Engineer: A methionine on a target helix anchors this site on preprotein translocase subunit SecB.

The target sequence: MSIDSELILKNVRVKSLNYSINEAIDLSEIKDVDILISPTPKLVKDDIHSGVVELSVELFDEFYVENNKPFHIEIVVQGMFTDSDQTSNMNVFEKYFPNMISILYPYIRSYISATTGMFGIQNVQIPAINVYDLMQNLSESNNTK

The starting minibinder: NEKNFFRRVFRQFKKIYKENEELFKEKGITLEQAFLRFIGKYAYYFAQGKDDEEEFEKYLEEFVEEVKKLQ

The predicted pose of the binder on its target:
Amino acid sequence: MSIDSELILKNVRVKSLNYSINEAIDLSEIKDVDILISPTPKLVKDDIHSGVVELSVELFDEFYVENNKPFHIEIVVQGMFTDSDQTSNMNVFEKYFPNMISILYPYIRSYISATTGMFGIQNVQIPAINVYDLMQNLSESNNTK
Amino acid sequence: NEKNFFRRVFRQFKKIYKENEELFKEKGITLEQAFLRFIGKYAYYFAQGKDDEEEFEKYLEEFVEEVKKLQ
């Protein structure tokens, strides 16, 4: 997939990484990993042509022990982007929000794979999917009360 | 649980998509595509706190009208 030459990625950094294991679970028996992916746009003051996306991925959740899940991982990555077209009346998110997510997703996928391997648990590879498929994950999440 | 601006907005947007499902299907736009366009278009206003219930409903209505004009 090629990146649109008018959207510039200026910086990527990990904002936070949280990891915990459930010692009661045999990690060789992990089957399904619940994945929640949440992009959040953040403004750059006085510049509609720049924007920050925080892409958050959570594997299982904070109730992982109570729900007999093997671990909980939460990682937040920030990407700073700029539109090379400084004359546009459209803000950068309006033009490029899906592209920003698509660009950041491989970073966080790589970080999860590397860190789970380094942590001594099975390597977790979240799917290599386009940004529109990410939203289907939210649509199919069971949220019954 | 409120992680969750994004989830809250998505749930409300999903209702509007379903109410206008024939329009979106006619334009070849899935729920996920529509939502990402919506959130991108209005992200600047949401980040400024311009998202009370009446303004949010107005944004949704404006978005639907704009989809009618696409392609």
């Amino acid at each position: 997939m090629s990146i649109d030459s008018e959207l510039i990625l200026k910086n990527v950094r990990v904002k936070s990484l949280n990891y915990s294991i459930n010692e009661a679970i045999d990690l060789s028996e992990i089957k399904d990993v619940d994945i929640l992916i949440s992009p959040t746009p953040k403004l750059v003051k006085d510049d509609i042509h720049s924007g920050v996306v925080e892409l958050s991925v959570e594997l299982f959740d904070e109730f992982y022990v109570e729900n007999n899940k093997p671990f909980h991982i939460e990682i937040v990555v920030q990407g700073m982007f700029t539109d090379s077209d400084q004359t546009s009346n459209m803000n950068v998110f309006e033009k490029y929000f899906p592209n920003m997510i698509s660009i950041l997703y491989p970073y966080i996928r790589s970080y999860i794979s590397a860190t789970t391997g380094m942590f001594g648990i099975q390597n977790v590879q979240i799917p290599a999917i386009n940004v529109y498929d990410l939203m289907q994950n939210l649509s199919e999440s069971n949220n019954t009360k | 649980n409120e992680k969750n601006f994004f989830r809250r907005v998505f749930r409300q947007f999903k209702k509007i998509y379903k109410e206008n499902e024939e329009l979106f299907k006619e334009k070849g736009i899935t729920l996920e595509q529509a939502f990402l366009r919506f959130i991108g278009k209005y992200a600047y206003y949401f980040a400024q706190g311009k998202d009370d219930e009446e303004e949010f409903e107005k944004y949704l209505e404006e978005f639907v009208e704009e989809v009618k004009k696409l392609q």

Analyst: All structures here are predicted, and outcomes come from comparing modelled interfaces, not from measurements. Each round swaps binder residues in the reference, the best design so far.

Engineer: Is Lys41Ala with Gln48Ile bad news for predicted binding? On binder helix 2, Lys41 forms a salt bridge with target Glu94, and Gln48 grazes target Leu43.

Analyst: Yes, predicted binding suffers. No reliable pose emerges. Removing the charge pair may contribute, but neither swap is isolated.

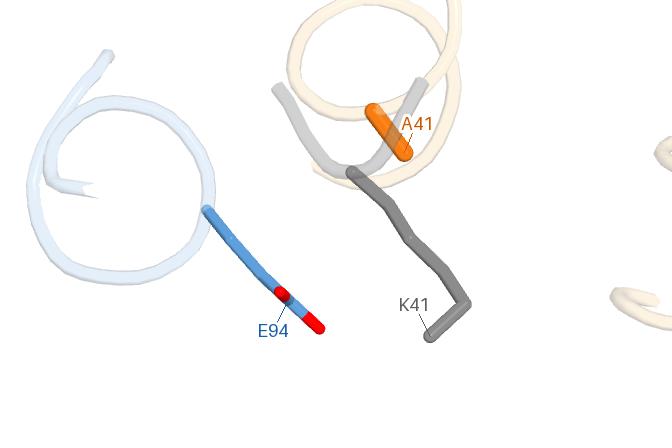
Lys41Ala overlaid on the earlier pose beside target Glu94, with the old side chain gray, the new orange and the target blue. Each close-up shows one of several predicted models, with close polar atoms joined by dashes; a bond that most other predictions lack is treated as absent in the text.

Engineer: Suppose Phe6Leu and Leu36Ile go in. Phe6, on helix 1, touches target Pro39, Met135 and Leu138. Binder Leu36, on helix 2, sits against target Phe97, Pro98, Val131, Tyr132 and Met135. What happens?

Analyst: Little predicted change, so the reference stays. Leu6 keeps only target Leu138, and Ile36 loses target Phe97. Both remain hydrophobic, which may suffice.

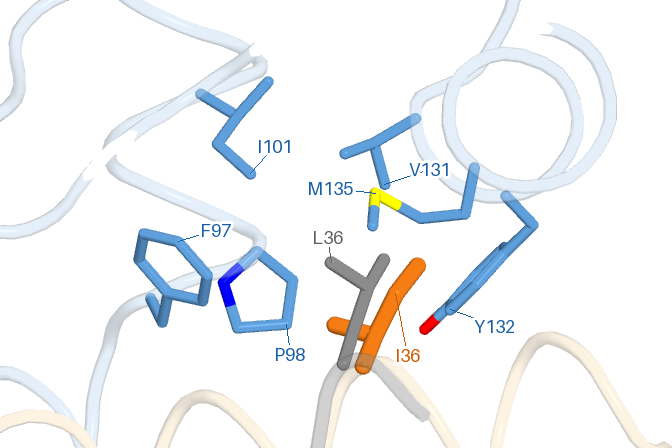
Leu36Ile among target Phe97, Pro98, Tyr132 and Met135.

Engineer: Is Leu36Val in that patch, with Ala47Val, expected to make a better binder? Ala47 rests on target Leu43.

Analyst: No, it is predicted to be poorer. Its placement is uncertain; valine's low helix propensity could be unsettling helix 2.

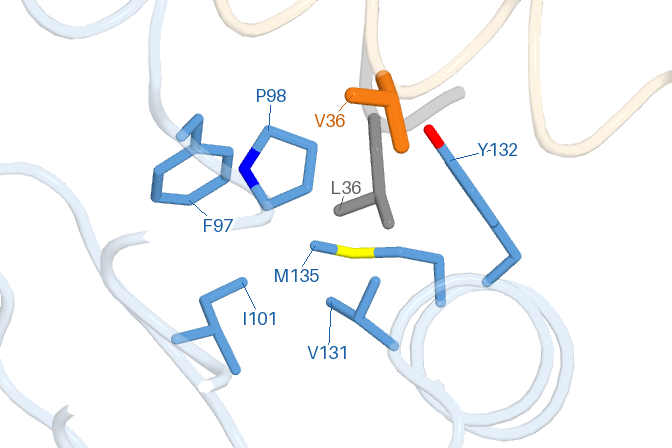
Leu36Val near target Phe97, Pro98 and Val131.

Engineer: Do Lys14Thr and Glu32Leu leave computed affinity intact? Lys14 on helix 1 brushes target Ser139; Glu32 on helix 2 meets target Tyr132, Met135 and Gln136.

Analyst: Yes, predicted affinity holds, though neither swap is kept. The pose shifts and both positions lack steady contacts, suggesting the old ones are dispensable.

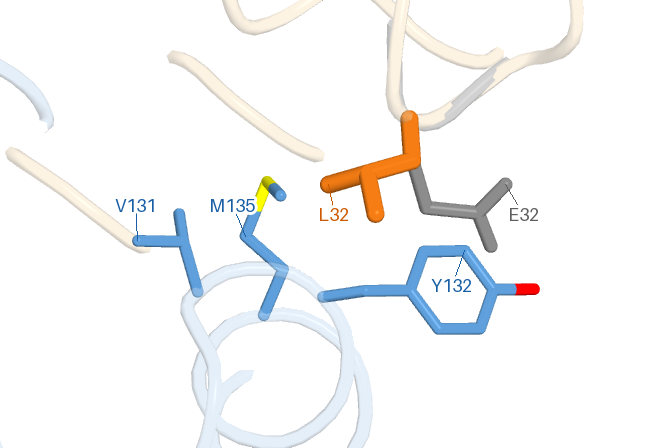
Glu32Leu overlaid on the new pose near target Tyr132 and Met135.

Engineer: Your verdict on Arg7Glu with Ala43Asn: help, hindrance or neither? Arg7 touches target Leu36 and hydrogen-bonds to target Ser141; Ala43 lies against target Pro41 and Phe93.

Analyst: A predicted hindrance, with no dependable pose. Charge reversal may hurt, as may putting a polar amide against nonpolar rings.

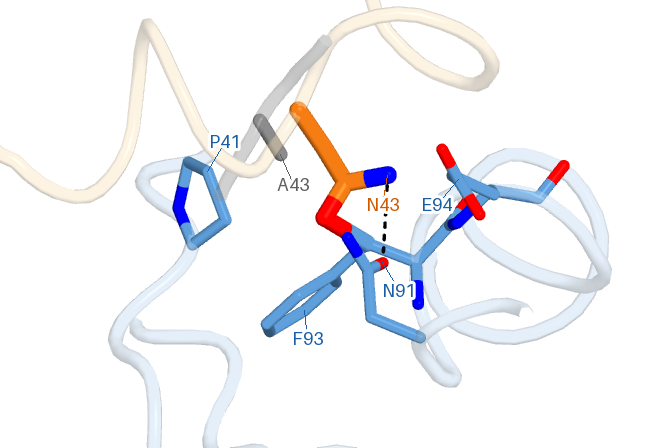
Ala43Asn beside target Pro41 and Phe93.

Engineer: Is the variant with Lys3Asn and Gly40Tyr predicted to bind less well? Lys3, in the binder's opening loop, pairs with target Glu58. Gly40 shares a backbone hydrogen bond with target Glu94.

Analyst: Yes, predicted binding is weaker, and the pose is unresolved. Backbones that close probably leave no room for tyrosine, and asparagine cannot form a salt bridge.

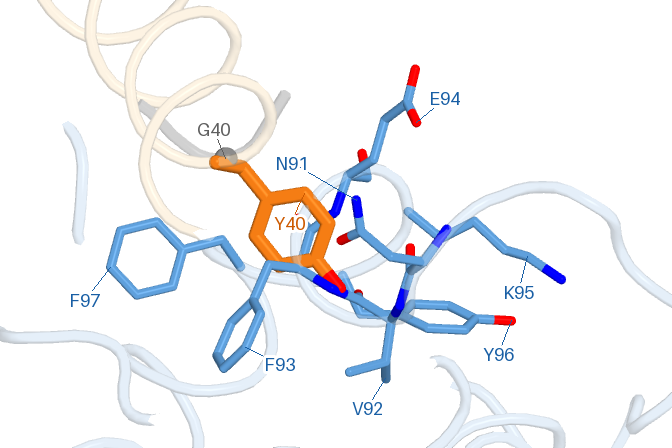
Gly40Tyr overlaid on the earlier pose near target Phe93, Glu94 and Phe97.

Engineer: Are Phe6Tyr, Gly40Met and Tyr44Leu bad news? Alongside those familiar positions, Tyr44 contacts target Leu43, Ile48 and Asn91.

Analyst: Yes, modelled binding suffers. No clear arrangement appears. Crowding at binder position 40 is again plausible, though the other swaps may contribute.

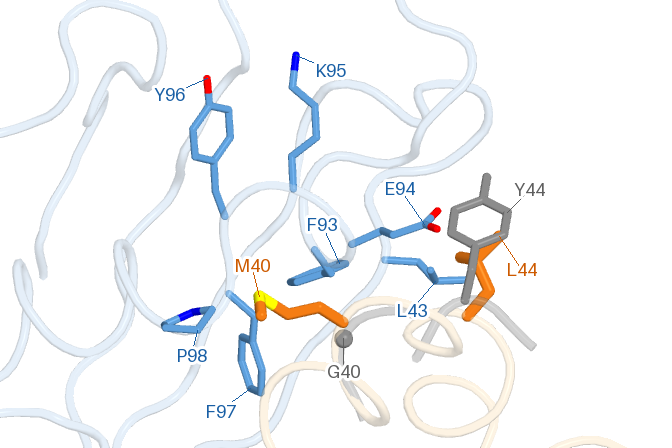
Gly40Met and Tyr44Leu overlaid on the earlier pose near target Leu43, Glu94 and Phe97.

Engineer: What happens with Asn4Tyr and Phe6Trp? Loop residue Asn4 has no steady partner; Phe6 lies between target Pro39, Met135 and Leu138.

Analyst: Predicted binding improves greatly, making this the reference. In a shifted pose, Tyr4 meets target Leu36. Trp6 touches target Pro39, Phe97 and Met135 and hydrogen-bonds to that proline's backbone. The indole's broad face and NH plausibly suit this gap between strand and helices, but the swaps share credit. Binder Lys41 loses its salt bridge, so that pairing seems optional.

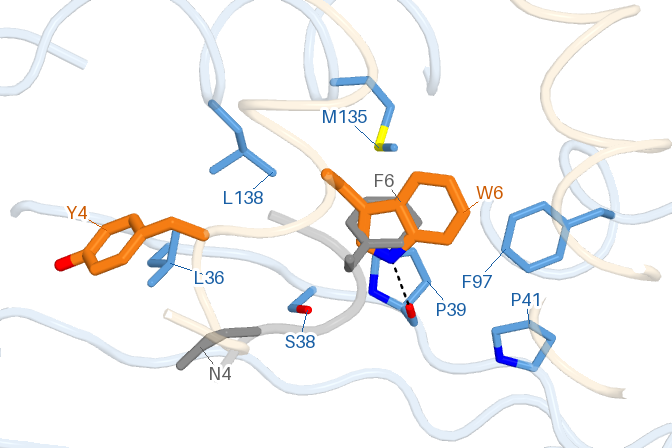
Phe6Trp and Asn4Tyr with target Leu36, Pro39, Phe97 and Met135.

Engineer: Does modelled affinity survive Lys3Glu, Arg7Gln and Glu32Asn? Lys3 now pairs with target Glu58 and Glu62, Arg7 hydrogen-bonds to target Leu138's backbone, and Glu32 touches target Tyr132.

Analyst: No, predicted affinity drops sharply. There is no trustworthy pose, but repulsion between Glu3 and the target glutamates is a reasonable suspect.

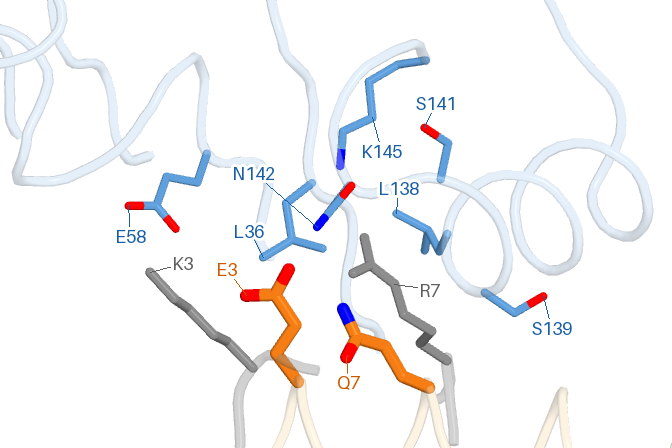
Lys3Glu and Arg7Gln overlaid on the earlier pose near target Glu58 and Leu138.

Engineer: Do Arg7Lys, Leu36Ser and Phe46Ile help or hinder? Arg7 lies on target Leu138 and Ser139, binder Leu36 on target Pro98, Val131 and Tyr132, and Phe46 on target Pro41.

Analyst: They hinder predicted binding severely. Lys7 moves to target Glu140, Ser36 only skims target Pro98, and Ile46 has no steady contact. Trp6 also loses target Phe97. The combined loss of packing may be responsible.

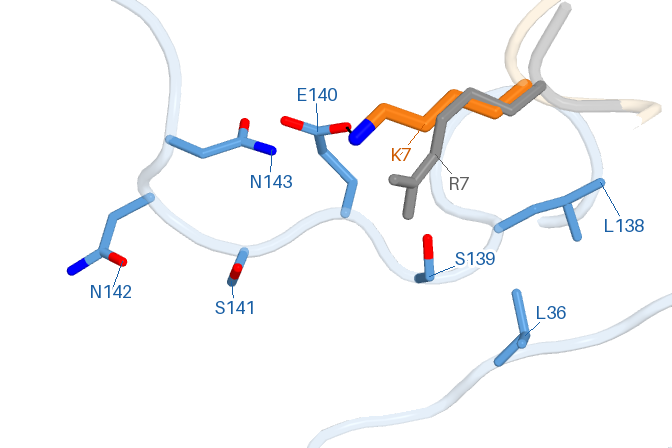
Arg7Lys near target Leu138, Ser139 and Glu140.

Engineer: Is the variant with Arg11Lys, Leu31Ile and Leu36Val expected to bind less well? Arg11 hydrogen-bonds to target Ser139's backbone; both binder leucines touch target Tyr132.

Analyst: Yes, computed binding is weaker. Lys11 loses the hydrogen bond, Ile31 retains target Tyr132, and Val36 keeps only target Pro98. Shorter reach at position 11 may be part of the cost.

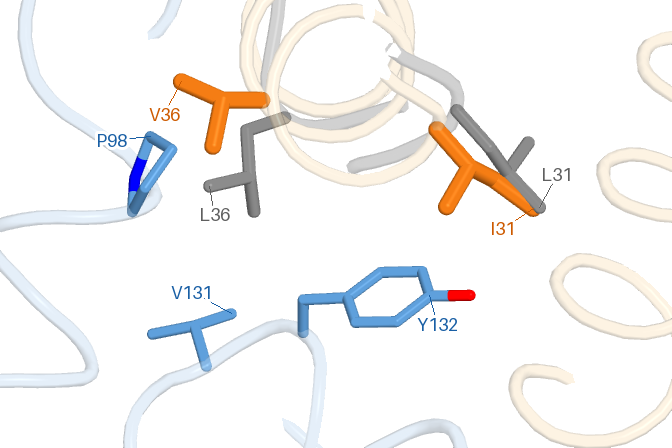
Leu36Val and Leu31Ile beside target Pro98, Val131 and Tyr132.

Engineer: Are Leu36Ile, Ile39Trp and Gly40Ile bad news? Binder Leu36 and Ile39 share target Pro98; Ile39 also presses on target Phe97, which Gly40 just reaches.

Analyst: Yes, predicted binding suffers badly, leaving no credible pose. Since Ile36 is tolerated in an earlier round, bulk at 39 or 40 is the likelier problem.

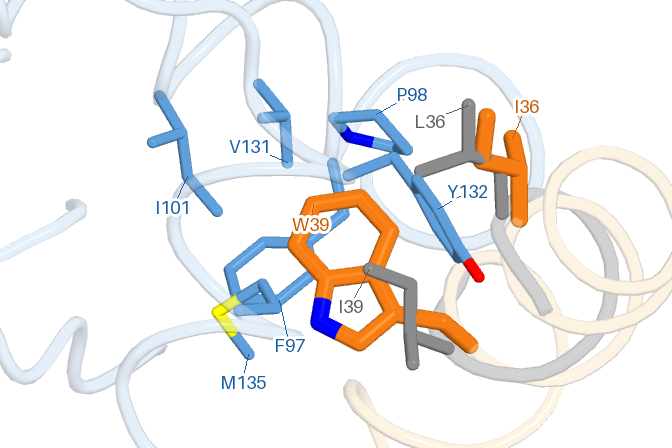
Leu36Ile and Ile39Trp overlaid on the earlier pose near target Phe97 and Pro98.

Engineer: Do Glu2Arg, Lys3Leu and Ala43Asn beat the reference? Glu2 grazes target Ser38, Lys3 holds its salt bridges, and Ala43 meets target Pro41 and Phe97.

Analyst: No, the binder is predicted to be poorer. It sits differently: Arg2 has no steady partner, Leu3 meets target Gln122, and Asn43 touches target Tyr107 and hydrogen-bonds to target Ser110. Losing the salt bridges and a nonpolar contact may release the earlier pose.

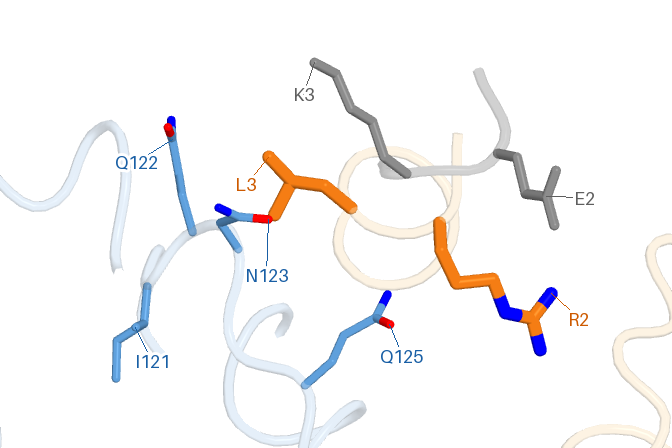
Lys3Leu and Glu2Arg overlaid on the new pose near target Gln122.

Engineer: Do Arg7Lys and Lys14Glu leave computed affinity unchanged? Arg7 still bonds to target Leu138's backbone, while Lys14 has no steady contact.

Analyst: No, predicted affinity increases, and this becomes the reference. Lys7 trades that bond for contact with target Asn137; Glu14 stays unengaged. Elsewhere, Ile39 gains target Met135 and Ala43 regains target Phe93. These contacts don't clearly explain the gain.

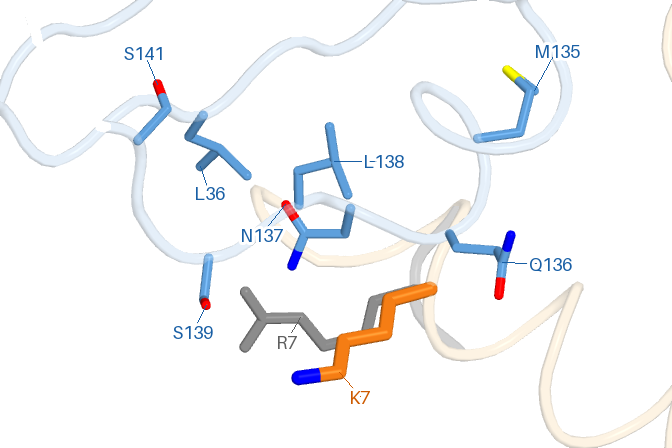
Arg7Lys beside target Asn137 and Leu138.

Engineer: Your verdict on Leu36Ser, Ala43Val and Ala47Ser? Binder Leu36 touches target Pro98 and Tyr132. Ala43 meets target Pro41, Phe93 and Phe97, and Ala47 lies along target Pro41 to Leu43.

Analyst: A predicted help, and all three carry forward. The pose shifts, and Ser36 hydrogen-bonds to the backbone of target Phe93, Glu94, Tyr96 and Phe97. Val43 fits against target Pro41, Leu43 and Phe93, while Ser47 only brushes the strand. Trp6 loses its hydrogen bond but spreads along that strand. Ser36 also appears in a variant predicted to be much weaker, so its value probably depends on pose and accompanying swaps.

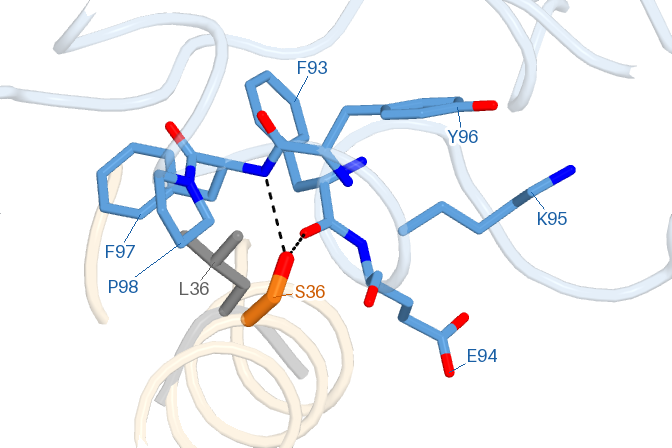
Leu36Ser overlaid on the new pose beside target Phe93 through Pro98.

Engineer: Is the variant with Lys3Pro, Tyr4Glu and Glu32Ile predicted to bind less well? Salt-bridged Lys3 and Tyr4 both cover target Leu36; Glu32 now touches target Pro98.

Analyst: Yes, modelled binding weakens. Pro3 disengages and Glu4 hardly reaches target Leu36. Ile32 adds target Tyr132 and Met135, apparently too little to offset the loop's losses.

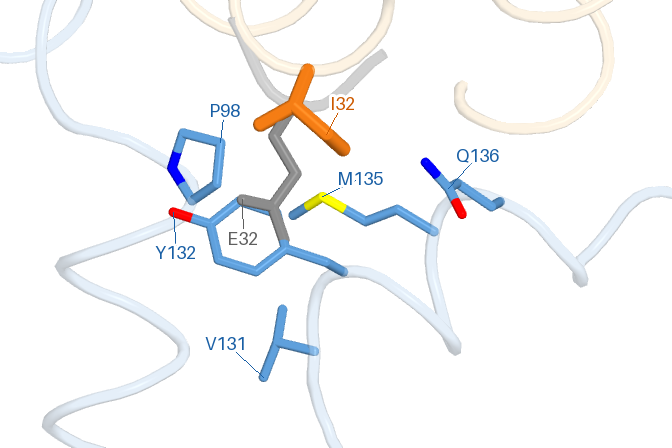
Glu32Ile against target Pro98, Tyr132 and Met135.

Engineer: Are Lys3Arg, Glu32Leu and Ser36Trp bad news? The old residues supply the salt bridges, a contact with target Pro98 and the backbone bonds, respectively.

Analyst: Yes, predicted binding falls steeply. Arg3 pairs with target Glu58 but not Glu62, and Leu32 meets target Tyr132. Trp36 exchanges the hydrogen bonds for hydrophobic contacts, including target Ile101 and Leu134. Its bulk may drive the accompanying shift, in which Trp6 loses target Thr40, Pro41 and Phe97.

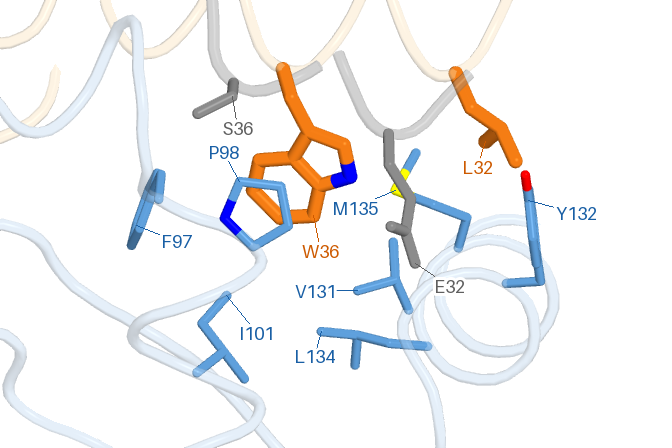
Ser36Trp and Glu32Leu among target Phe97, Ile101, Tyr132 and Leu134.

Engineer: Suppose Phe10Tyr and Val43Leu go in. Phe10 contacts target Pro39, Leu134, Met135 and Leu138; Val43 meets target Pro41, Leu43 and Phe93. What follows?

Analyst: Binding is expected to weaken. Leu43 on the binder keeps valine's partners, but Tyr10 moves to target Tyr132 and Gln136. Its hydroxyl may suit the old nonpolar patch poorly, though the larger leucine could also matter.

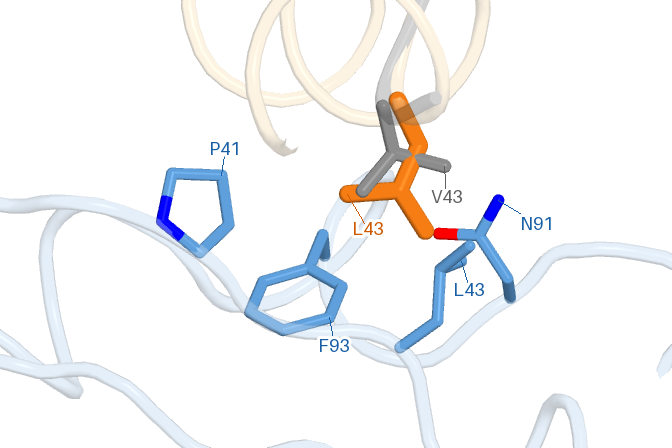
Val43Leu beside target Pro41, Leu43 and Phe93.

Engineer: Which design comes out best overall?

Analyst: The one carrying Asn4Tyr, Phe6Trp, Arg7Lys, Lys14Glu, Leu36Ser, Ala43Val and Ala47Ser. It has a confidently modelled interface and is predicted to bind far better than the start.

Its sequence: NEKYFWKRVFRQFEKIYKENEELFKEKGITLEQAFSRFIGKYVYYFSQGKDDEEEFEKYLEEFVEEVKKLQ

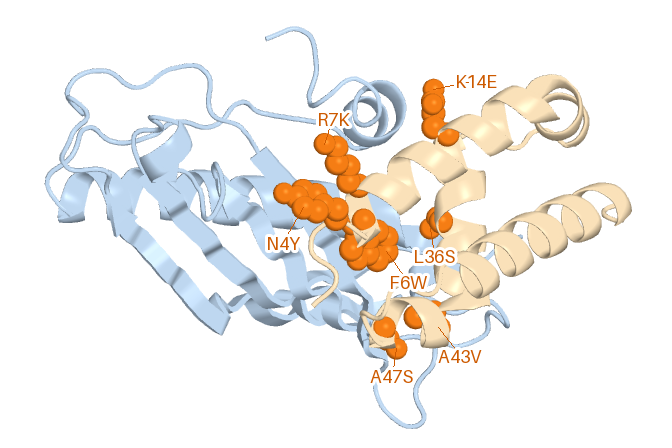
The final complex, with the target pale blue, the binder pale orange and side chains changed from the start as orange spheres.

Engineer: What does this target want from a binder?

Analyst: The swaps come in groups, so individual preferences are inferences. In the binder's loop, the predictions favor positive Lys3 facing target Glu58 and Glu62, and aromatic Tyr4 over target Leu36. On helix 1, they favor broad Trp6 between the target's Pro39 strand and Phe97, and nonpolar Phe10 against target Met135 and its neighboring leucines.

On helix 2, they favor a close fit: small, polar Ser36 bonding to the target backbone in this pose, Ile39 on target Phe97, glycine at 40, and compact, hydrophobic Val43 by target Pro41 and Phe93. They argue against removing the positive charge at binder position 3 or 7, placing asparagine at 43, or adding bulk at 36, 39 or 40.